The target is the TUDOR domain-containing hypervirulence associated protein from Bdellovibrionales, whose sequence is: MAHFRKNSKVEWSWAGSTVHGVVVDVFKESVTKTIKGKKITRHGSDEKPAYLVESDKGNQALKLETELRKSSVKAESKNGPKMFR
The binder is an 86-residue minibinder, and its starting sequence is: MERLRRLIEQMSEAQHDRLRDRWADRGGSAAVEEDDETGLSQVELERGDARLTFVVNRNRRVVMLTLVGESALASYEAFIASVLAQ

The two are predicted to dock like this:
């Protein structure tokens, strides 16, 4: 079962750093995408889905369930405390 | 892991592309994530319980190398070596 869904806020590791973003799509099957002219293949399943994710800078990646975590970055809101109630 | 690092560092960009294509053709998960600002590229090759992740810079030097499933080391080395022989 997918742990994340579209618009889930997620983070993952890249080059020793943490990247933050959102889930754009979910794949419970094999998927191949061309991203920035490079072919990427992931084999999603019901138990370990693949996810198309987009970083806060707009870069996309295909990640497996086991490579993603719920994002720890605090959300900031222009409307502040009035919206949390 | 030093032999694996040296094999990776010998590959051209075209050989890196071929590596991922061949890995995928054999049923593996093959991904690359590039960042134009840093010039770093992270490559991941996964099949079964084994996963190889490495990061290369603009000069094809490996700056990060991680292997999950140490029993697969020889298989990754042989696979990469086969790409280099092309």
């Amino acid at each position: 079962m997918a742990h994340f869904r579209k618009n889930s806020k997620v983070e993952w590791s890249w080059a020793g750093s943490t990247v933050h973003g959102v889930v754009v799509d979910v794949f419970k099957e094999s998927v191949t995408k061309t991203i920035k002219g490079k072919k990427i293949t992931r084999h999603g399943s019901d138990e370990k889905p693949a996810y198309l994710v987009e970083s806060d800078k707009g870069n996309q990646a295909l990640k497996l369930e086991t490579e993603l975590r719920k994002s720890s970055v605090k959300a900031e809101s222009k409307n502040g405390p009035k919206m949390f109630r | 892991m030093e032999r694996l690092r040296r094999l990776i560092e010998q590959m051209s960009e075209a050989q890196h592309d071929r590596l991922r294509d061949r890995w995928a053709d054999r049923g593996g998960s093959a991904a690359v994530e590039e960042d134009d600002e840093t010039g770093l590229s992270q490559v991941e090759l996964e099949r079964g319980d084994a996963r190889l992740t490495f990061v290369v810079n603009r000069n094809r030097r490996v700056v990060m190398l991680t292997l999950v499933g140490e029993s697969a080391l020889a298989s990754y080395e042989a696979f990469i070596a086969s790409v280099l022989a092309q």

The site is a strand-rich, strongly basic surface. The target's Lys38, Lys39, Arg42 and Lys63 supply positive charge, Trp14 offers an aromatic face, and Glu67 is a lone acidic residue nearby. Against this surface the binder sets helix 2, with Glu13, Asp17 and Asp21 pairing with the target's lysines, and strand 1, residues 29 to 35, which runs along target residues 38 to 42 and reaches Trp14. Strand 2 adds contacts to Trp14, Ala15 and Arg42. Every structure and every outcome described here is computed, not measured.

The first variant is Ala24Glu, on the binder's helix 2. It is computed to be strongly unfavorable, so the parent sequence stays as it was. Ala24 is a small residue resting against the target's Thr41. With glutamate there, the model no longer settles on a reliable placement, so no new contacts can be read. A likely reason is size: a longer, charged side chain replaces a small one at a close contact.

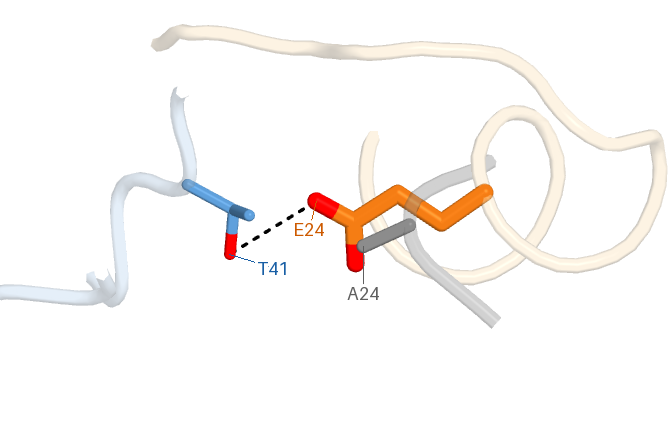
Ala24Glu beside the target's Thr41, with the old side chain in gray, the new one in orange and the target's residue in blue. The close-ups each come from a single predicted structure, whose polar contacts are dashed; the text goes by what most predictions agree on, which may be fewer bonds.

The next variant, Ser29Asp, sits at the start of the binder's strand 1. It is predicted to strengthen binding, and it becomes the new parent sequence. Ser29 only lies against the target's Arg42. Asp29 keeps that contact, adds a salt bridge to Arg42, and its side chain hydrogen-bonds to the backbone of His43. Negative charge facing a basic residue probably accounts for the gain. Nearby, Glu46 also gains a salt bridge with Arg42.

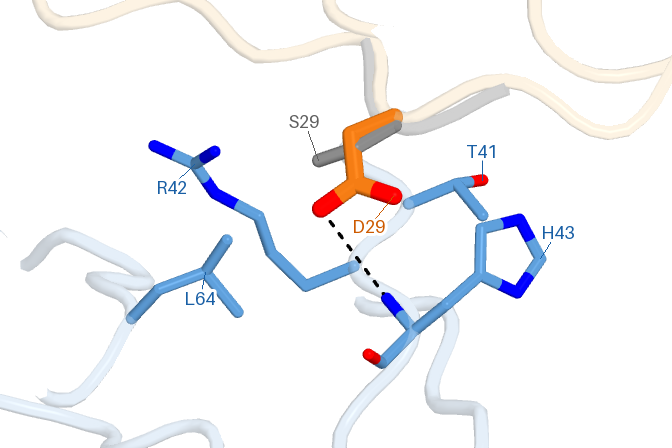
Ser29Asp beside the target's Thr41, Arg42, His43 and Leu64.

Arg51Lys changes a residue on the binder's strand 3. The modelled interface improves, and the change is carried forward. Arg51 has no steady contact with the target, whereas Lys51 forms a salt bridge with the target's Glu67. Since both side chains are positively charged, charge alone cannot explain the difference; what the model shows is that lysine makes the pairing here and arginine does not.

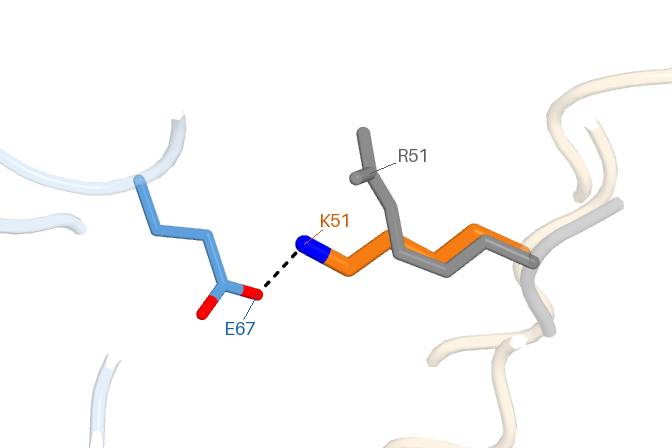
Arg51Lys beside the target's Glu67.

Ala30Glu is in the middle of the strand 1 contact. The variant is predicted to weaken binding, and the parent sequence is kept. Ala30 shares a backbone-to-backbone hydrogen bond with the target's Thr41. Glu30 retains it and gains further contacts with Thr41 and Ile40, yet two salt bridges disappear elsewhere: Asp21 with Lys39, and Asp29 with Arg42. The added contacts perhaps do not repay those lost charge pairs.

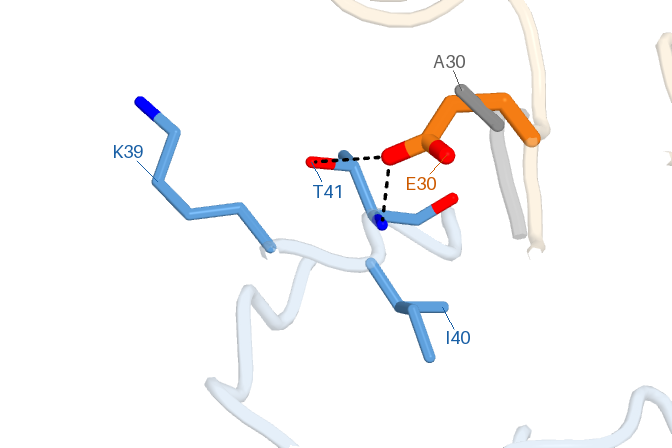
Ala30Glu beside the target's Lys39, Ile40 and Thr41.

In Arg20Trp, a charged residue on helix 2 becomes a large aromatic one. This is computed to be strongly unfavorable, and the parent sequence does not change. Arg20 sits close to the target's Lys38, a pairing of like charges that looks like a weakness. Even so, the tryptophan version has no dependable modelled placement. Removing the repulsion is evidently not enough, and tryptophan's bulk may be hard to fit here.

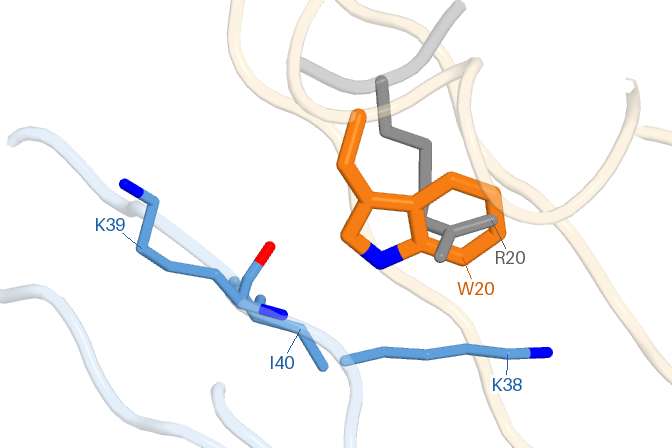
Arg20Trp beside the target's Lys38, Lys39 and Ile40.

Ala31Leu enlarges a small nonpolar residue on strand 1. The modelled interface deteriorates badly, so the change is dropped. Ala31 makes only light contact with the target's Ile40 and Arg42, which might suggest room for something larger. Leucine, however, leaves the model without a trustworthy pose. Because the two residues are both nonpolar, size is the likelier problem.

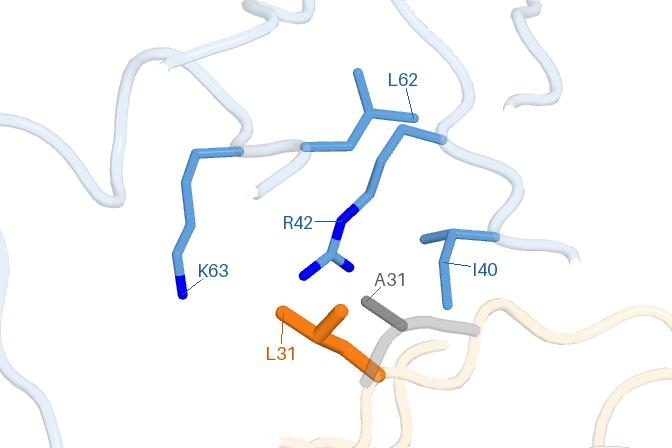
Ala31Leu beside the target's Ile40, Arg42, Leu62 and Lys63.

Glu44Ile replaces an acidic residue on strand 2 with a nonpolar one. It is predicted to strengthen binding by a large margin, and it joins the parent sequence. Glu44 forms salt bridges with the target's Arg42 and Lys63, but also lies close to Glu67, a like charge. Ile44 touches all three only lightly, while Ala31 now sits against Ile40. Relief from the repulsion by Glu67 may contribute, though the contacts do not fully explain so large a gain when two salt bridges are lost.

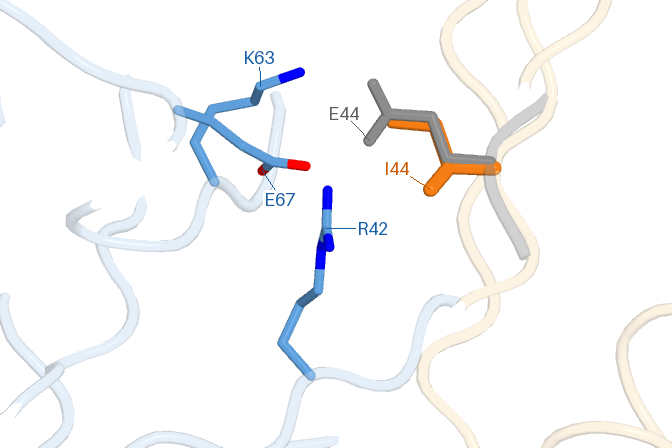
Glu44Ile beside the target's Arg42, Lys63 and Glu67.

Glu33Ile makes a similar swap on strand 1. Here the change is computed to be strongly unfavorable, and the parent sequence stands. Glu33 does several jobs: its backbone hydrogen-bonds to the target's Trp14, its side chain forms a salt bridge with Lys63, and it lies against Trp14 and Ala61. The isoleucine variant yields no reliable pose. Isoleucine cannot form the salt bridge, which is a plausible part of the loss.

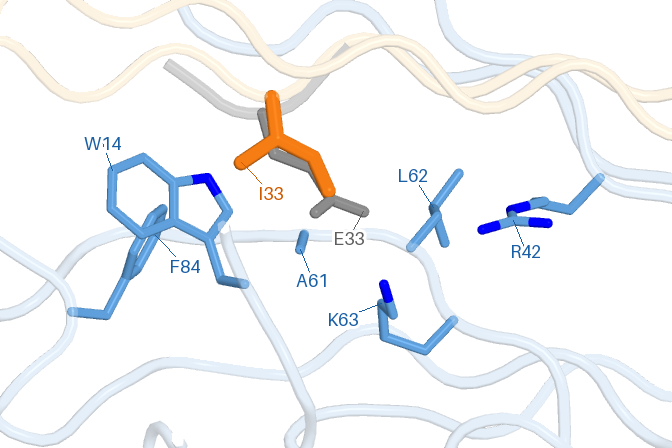
Glu33Ile, laid onto the earlier design's pose, beside the target's Trp14, Arg42, Ala61, Leu62, Lys63 and Phe84.

Ala30Val returns to the position facing Thr41, this time with a modest nonpolar enlargement. It is predicted to weaken binding severely, and alanine is retained. The backbone pairing with the target's Thr41 survives, but Ala24 loses its contact with Thr41 and Ala31 loses its contact with Ile40. The extra bulk may push neighboring residues away from the target.

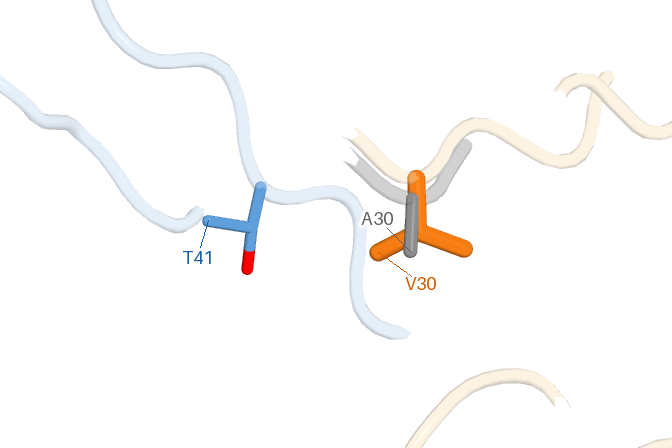
Ala30Val beside the target's Thr41.

Ile44Arg puts a positive charge at the strand 2 position now held by isoleucine. The modelled interface deteriorates greatly, and Ile44 remains. Although the target's Glu67 could in principle attract arginine, Arg42 and Lys63 are also close by, and repulsion from them is a reasonable suspect. The model gives no dependable placement, so no actual contacts can be compared.

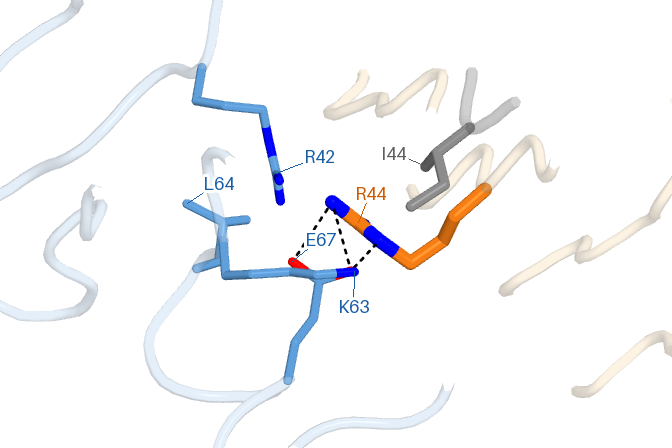
Ile44Arg beside the target's Arg42, Lys63, Leu64 and Glu67.

Met64Arg lies on strand 4, at the edge of the interface. It is computed to be neither favorable nor unfavorable to any clear degree, and the parent sequence is unchanged. Met64 rests against the target's Ala15; Arg64 does the same and also reaches Gly16. Neither neighbor carries a side-chain charge for arginine to pair with, which fits the flat result.

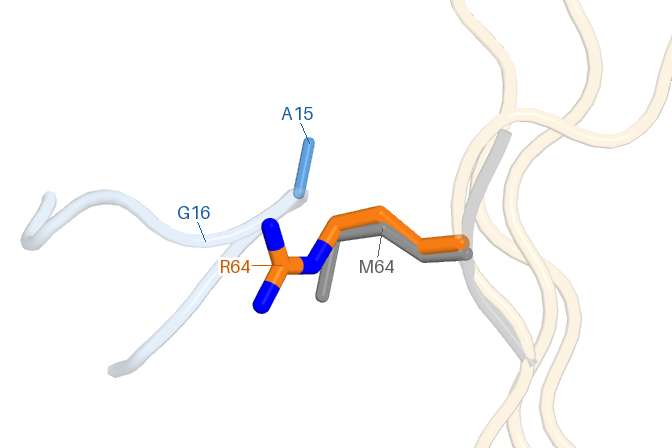
Met64Arg beside the target's Ala15 and Gly16.

Thr38Ile alters a loop residue near the target's Trp14. Predicted binding is about the same, and threonine stays. Thr38 makes slight contact with Trp14, and Ile38 makes a fuller one, as might be expected of a larger nonpolar side chain beside an aromatic ring. Asp35 also gains a salt bridge with Lys57, while Glu33 loses its packing against Trp14. These gains and losses may roughly cancel.

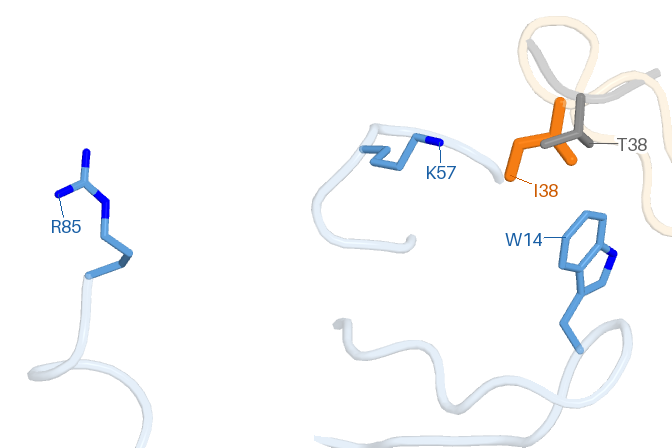
Thr38Ile beside the target's Trp14, Lys57 and Arg85.

Val32Ile adds a single carbon to a strand 1 side chain. Small as it is, the change is computed to be strongly unfavorable, and the parent sequence keeps valine. Both residues lie against the target's Lys38. The differences appear next door, where Glu33 loses its backbone hydrogen bond to Trp14 and its contact with Ala61, gaining a different hydrogen bond to Trp14. The added size possibly disturbs how strand 1 sits.

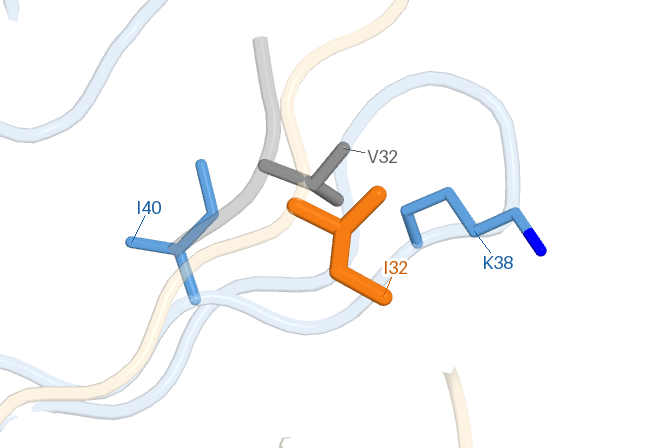
Val32Ile beside the target's Lys38 and Ile40.

Gly27Ala is in the loop leading into strand 1. The modelled interface neither improves nor deteriorates appreciably, and glycine is kept. The backbone of Gly27 hydrogen-bonds to the target's His43; Ala27 has only a faint contact there. Losing this bond appears to cost little in the prediction, perhaps because the neighboring Gly28 has a backbone hydrogen bond to His43 in the parent sequence.

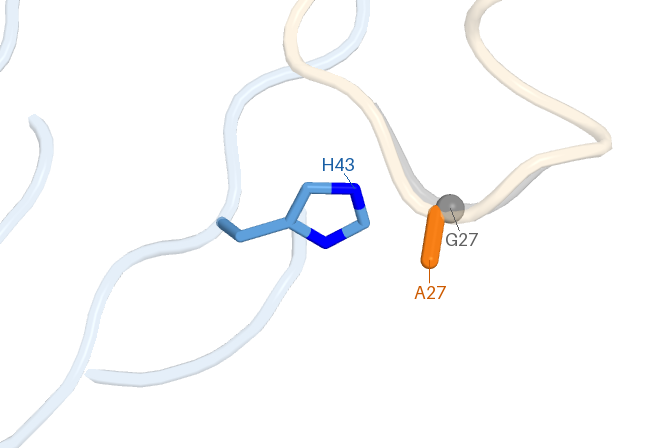
Gly27Ala beside the target's His43.

Glu34Arg reverses the charge of a strand 1 residue. It is predicted to weaken binding severely, and the parent sequence is retained. The backbone of Glu34 hydrogen-bonds to the target's Lys36, and its side chain lies against Lys38. Arginine would bring positive charge toward two lysines, so repulsion is the likely cause, although the variant has no trustworthy pose in which to see it.

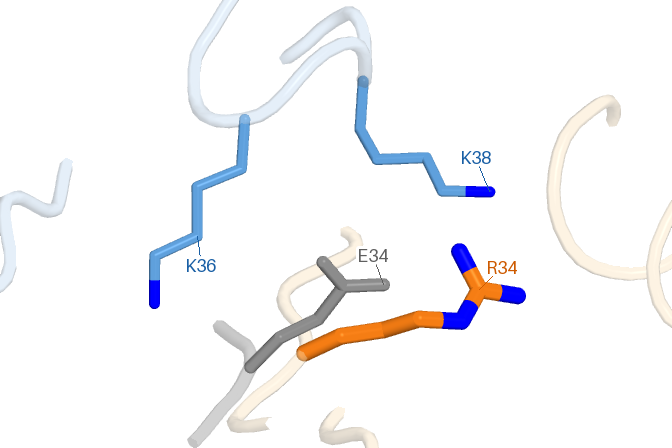
Glu34Arg, laid onto the earlier design's pose, beside the target's Lys36 and Lys38.

Ala30Ser tests a small polar residue opposite Thr41. Predicted binding is essentially unchanged, and alanine remains. The backbone-to-backbone hydrogen bond with the target's Thr41 is present in both versions, and no new contact appears. Serine is close to alanine in size, which fits the result.

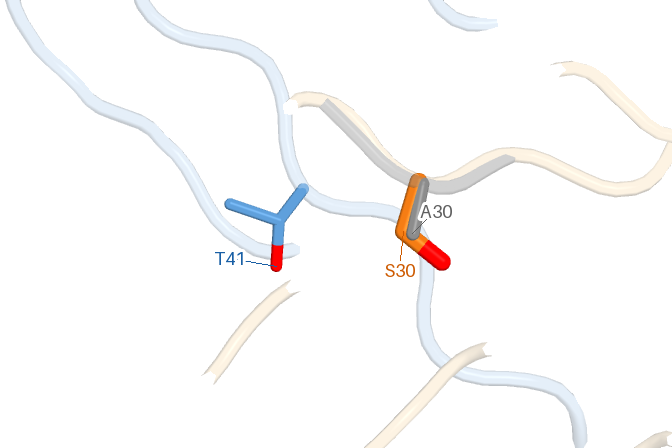
Ala30Ser beside the target's Thr41.

The best design overall is therefore the parent sequence carrying Ser29Asp/Arg51Lys/Glu44Ile, predicted to bind far better than the starting sequence: MERLRRLIEQMSEAQHDRLRDRWADRGGDAAVEEDDETGLSQVILERGDAKLTFVVNRNRRVVMLTLVGESALASYEAFIASVLAQ

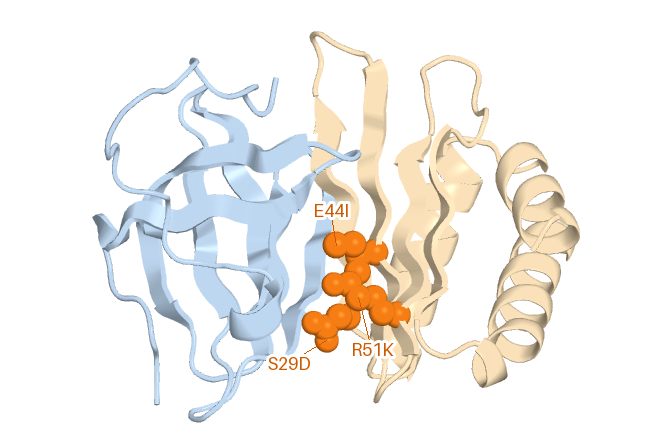
The whole final complex, with the target in pale blue, the binder in pale orange, and the side chains that differ from the start as orange spheres.

What the predictions favor for this target is, first, acidic side chains facing its basic residues. Glu13 and Asp17 pair with Lys38, Asp29 with Arg42, and Glu33 with Lys63. Asp29 was a gain over serine, while replacing Glu33 with isoleucine or Glu34 with arginine was costly.

Acid is not welcome everywhere, however. Position 44, near both basic residues and Glu67, favors isoleucine over glutamate or arginine. Lysine at position 51 suits Glu67 better than arginine does.

Second, strand 1 needs small side chains where it runs close to the target. Position 30 tolerates alanine or serine but not valine or glutamate; alanine is preferred to leucine at 31, and valine to isoleucine at 32. On helix 2, position 24 favors alanine over glutamate, and position 20 favors arginine over tryptophan despite nearby Lys38.

Finally, the swaps tried at positions 27, 38 and 64 make little predicted difference, so extra contacts there are not a dependable route to improvement. The things to avoid are added bulk along strand 1, positive charge facing the lysines, and judging a change by its number of contacts alone.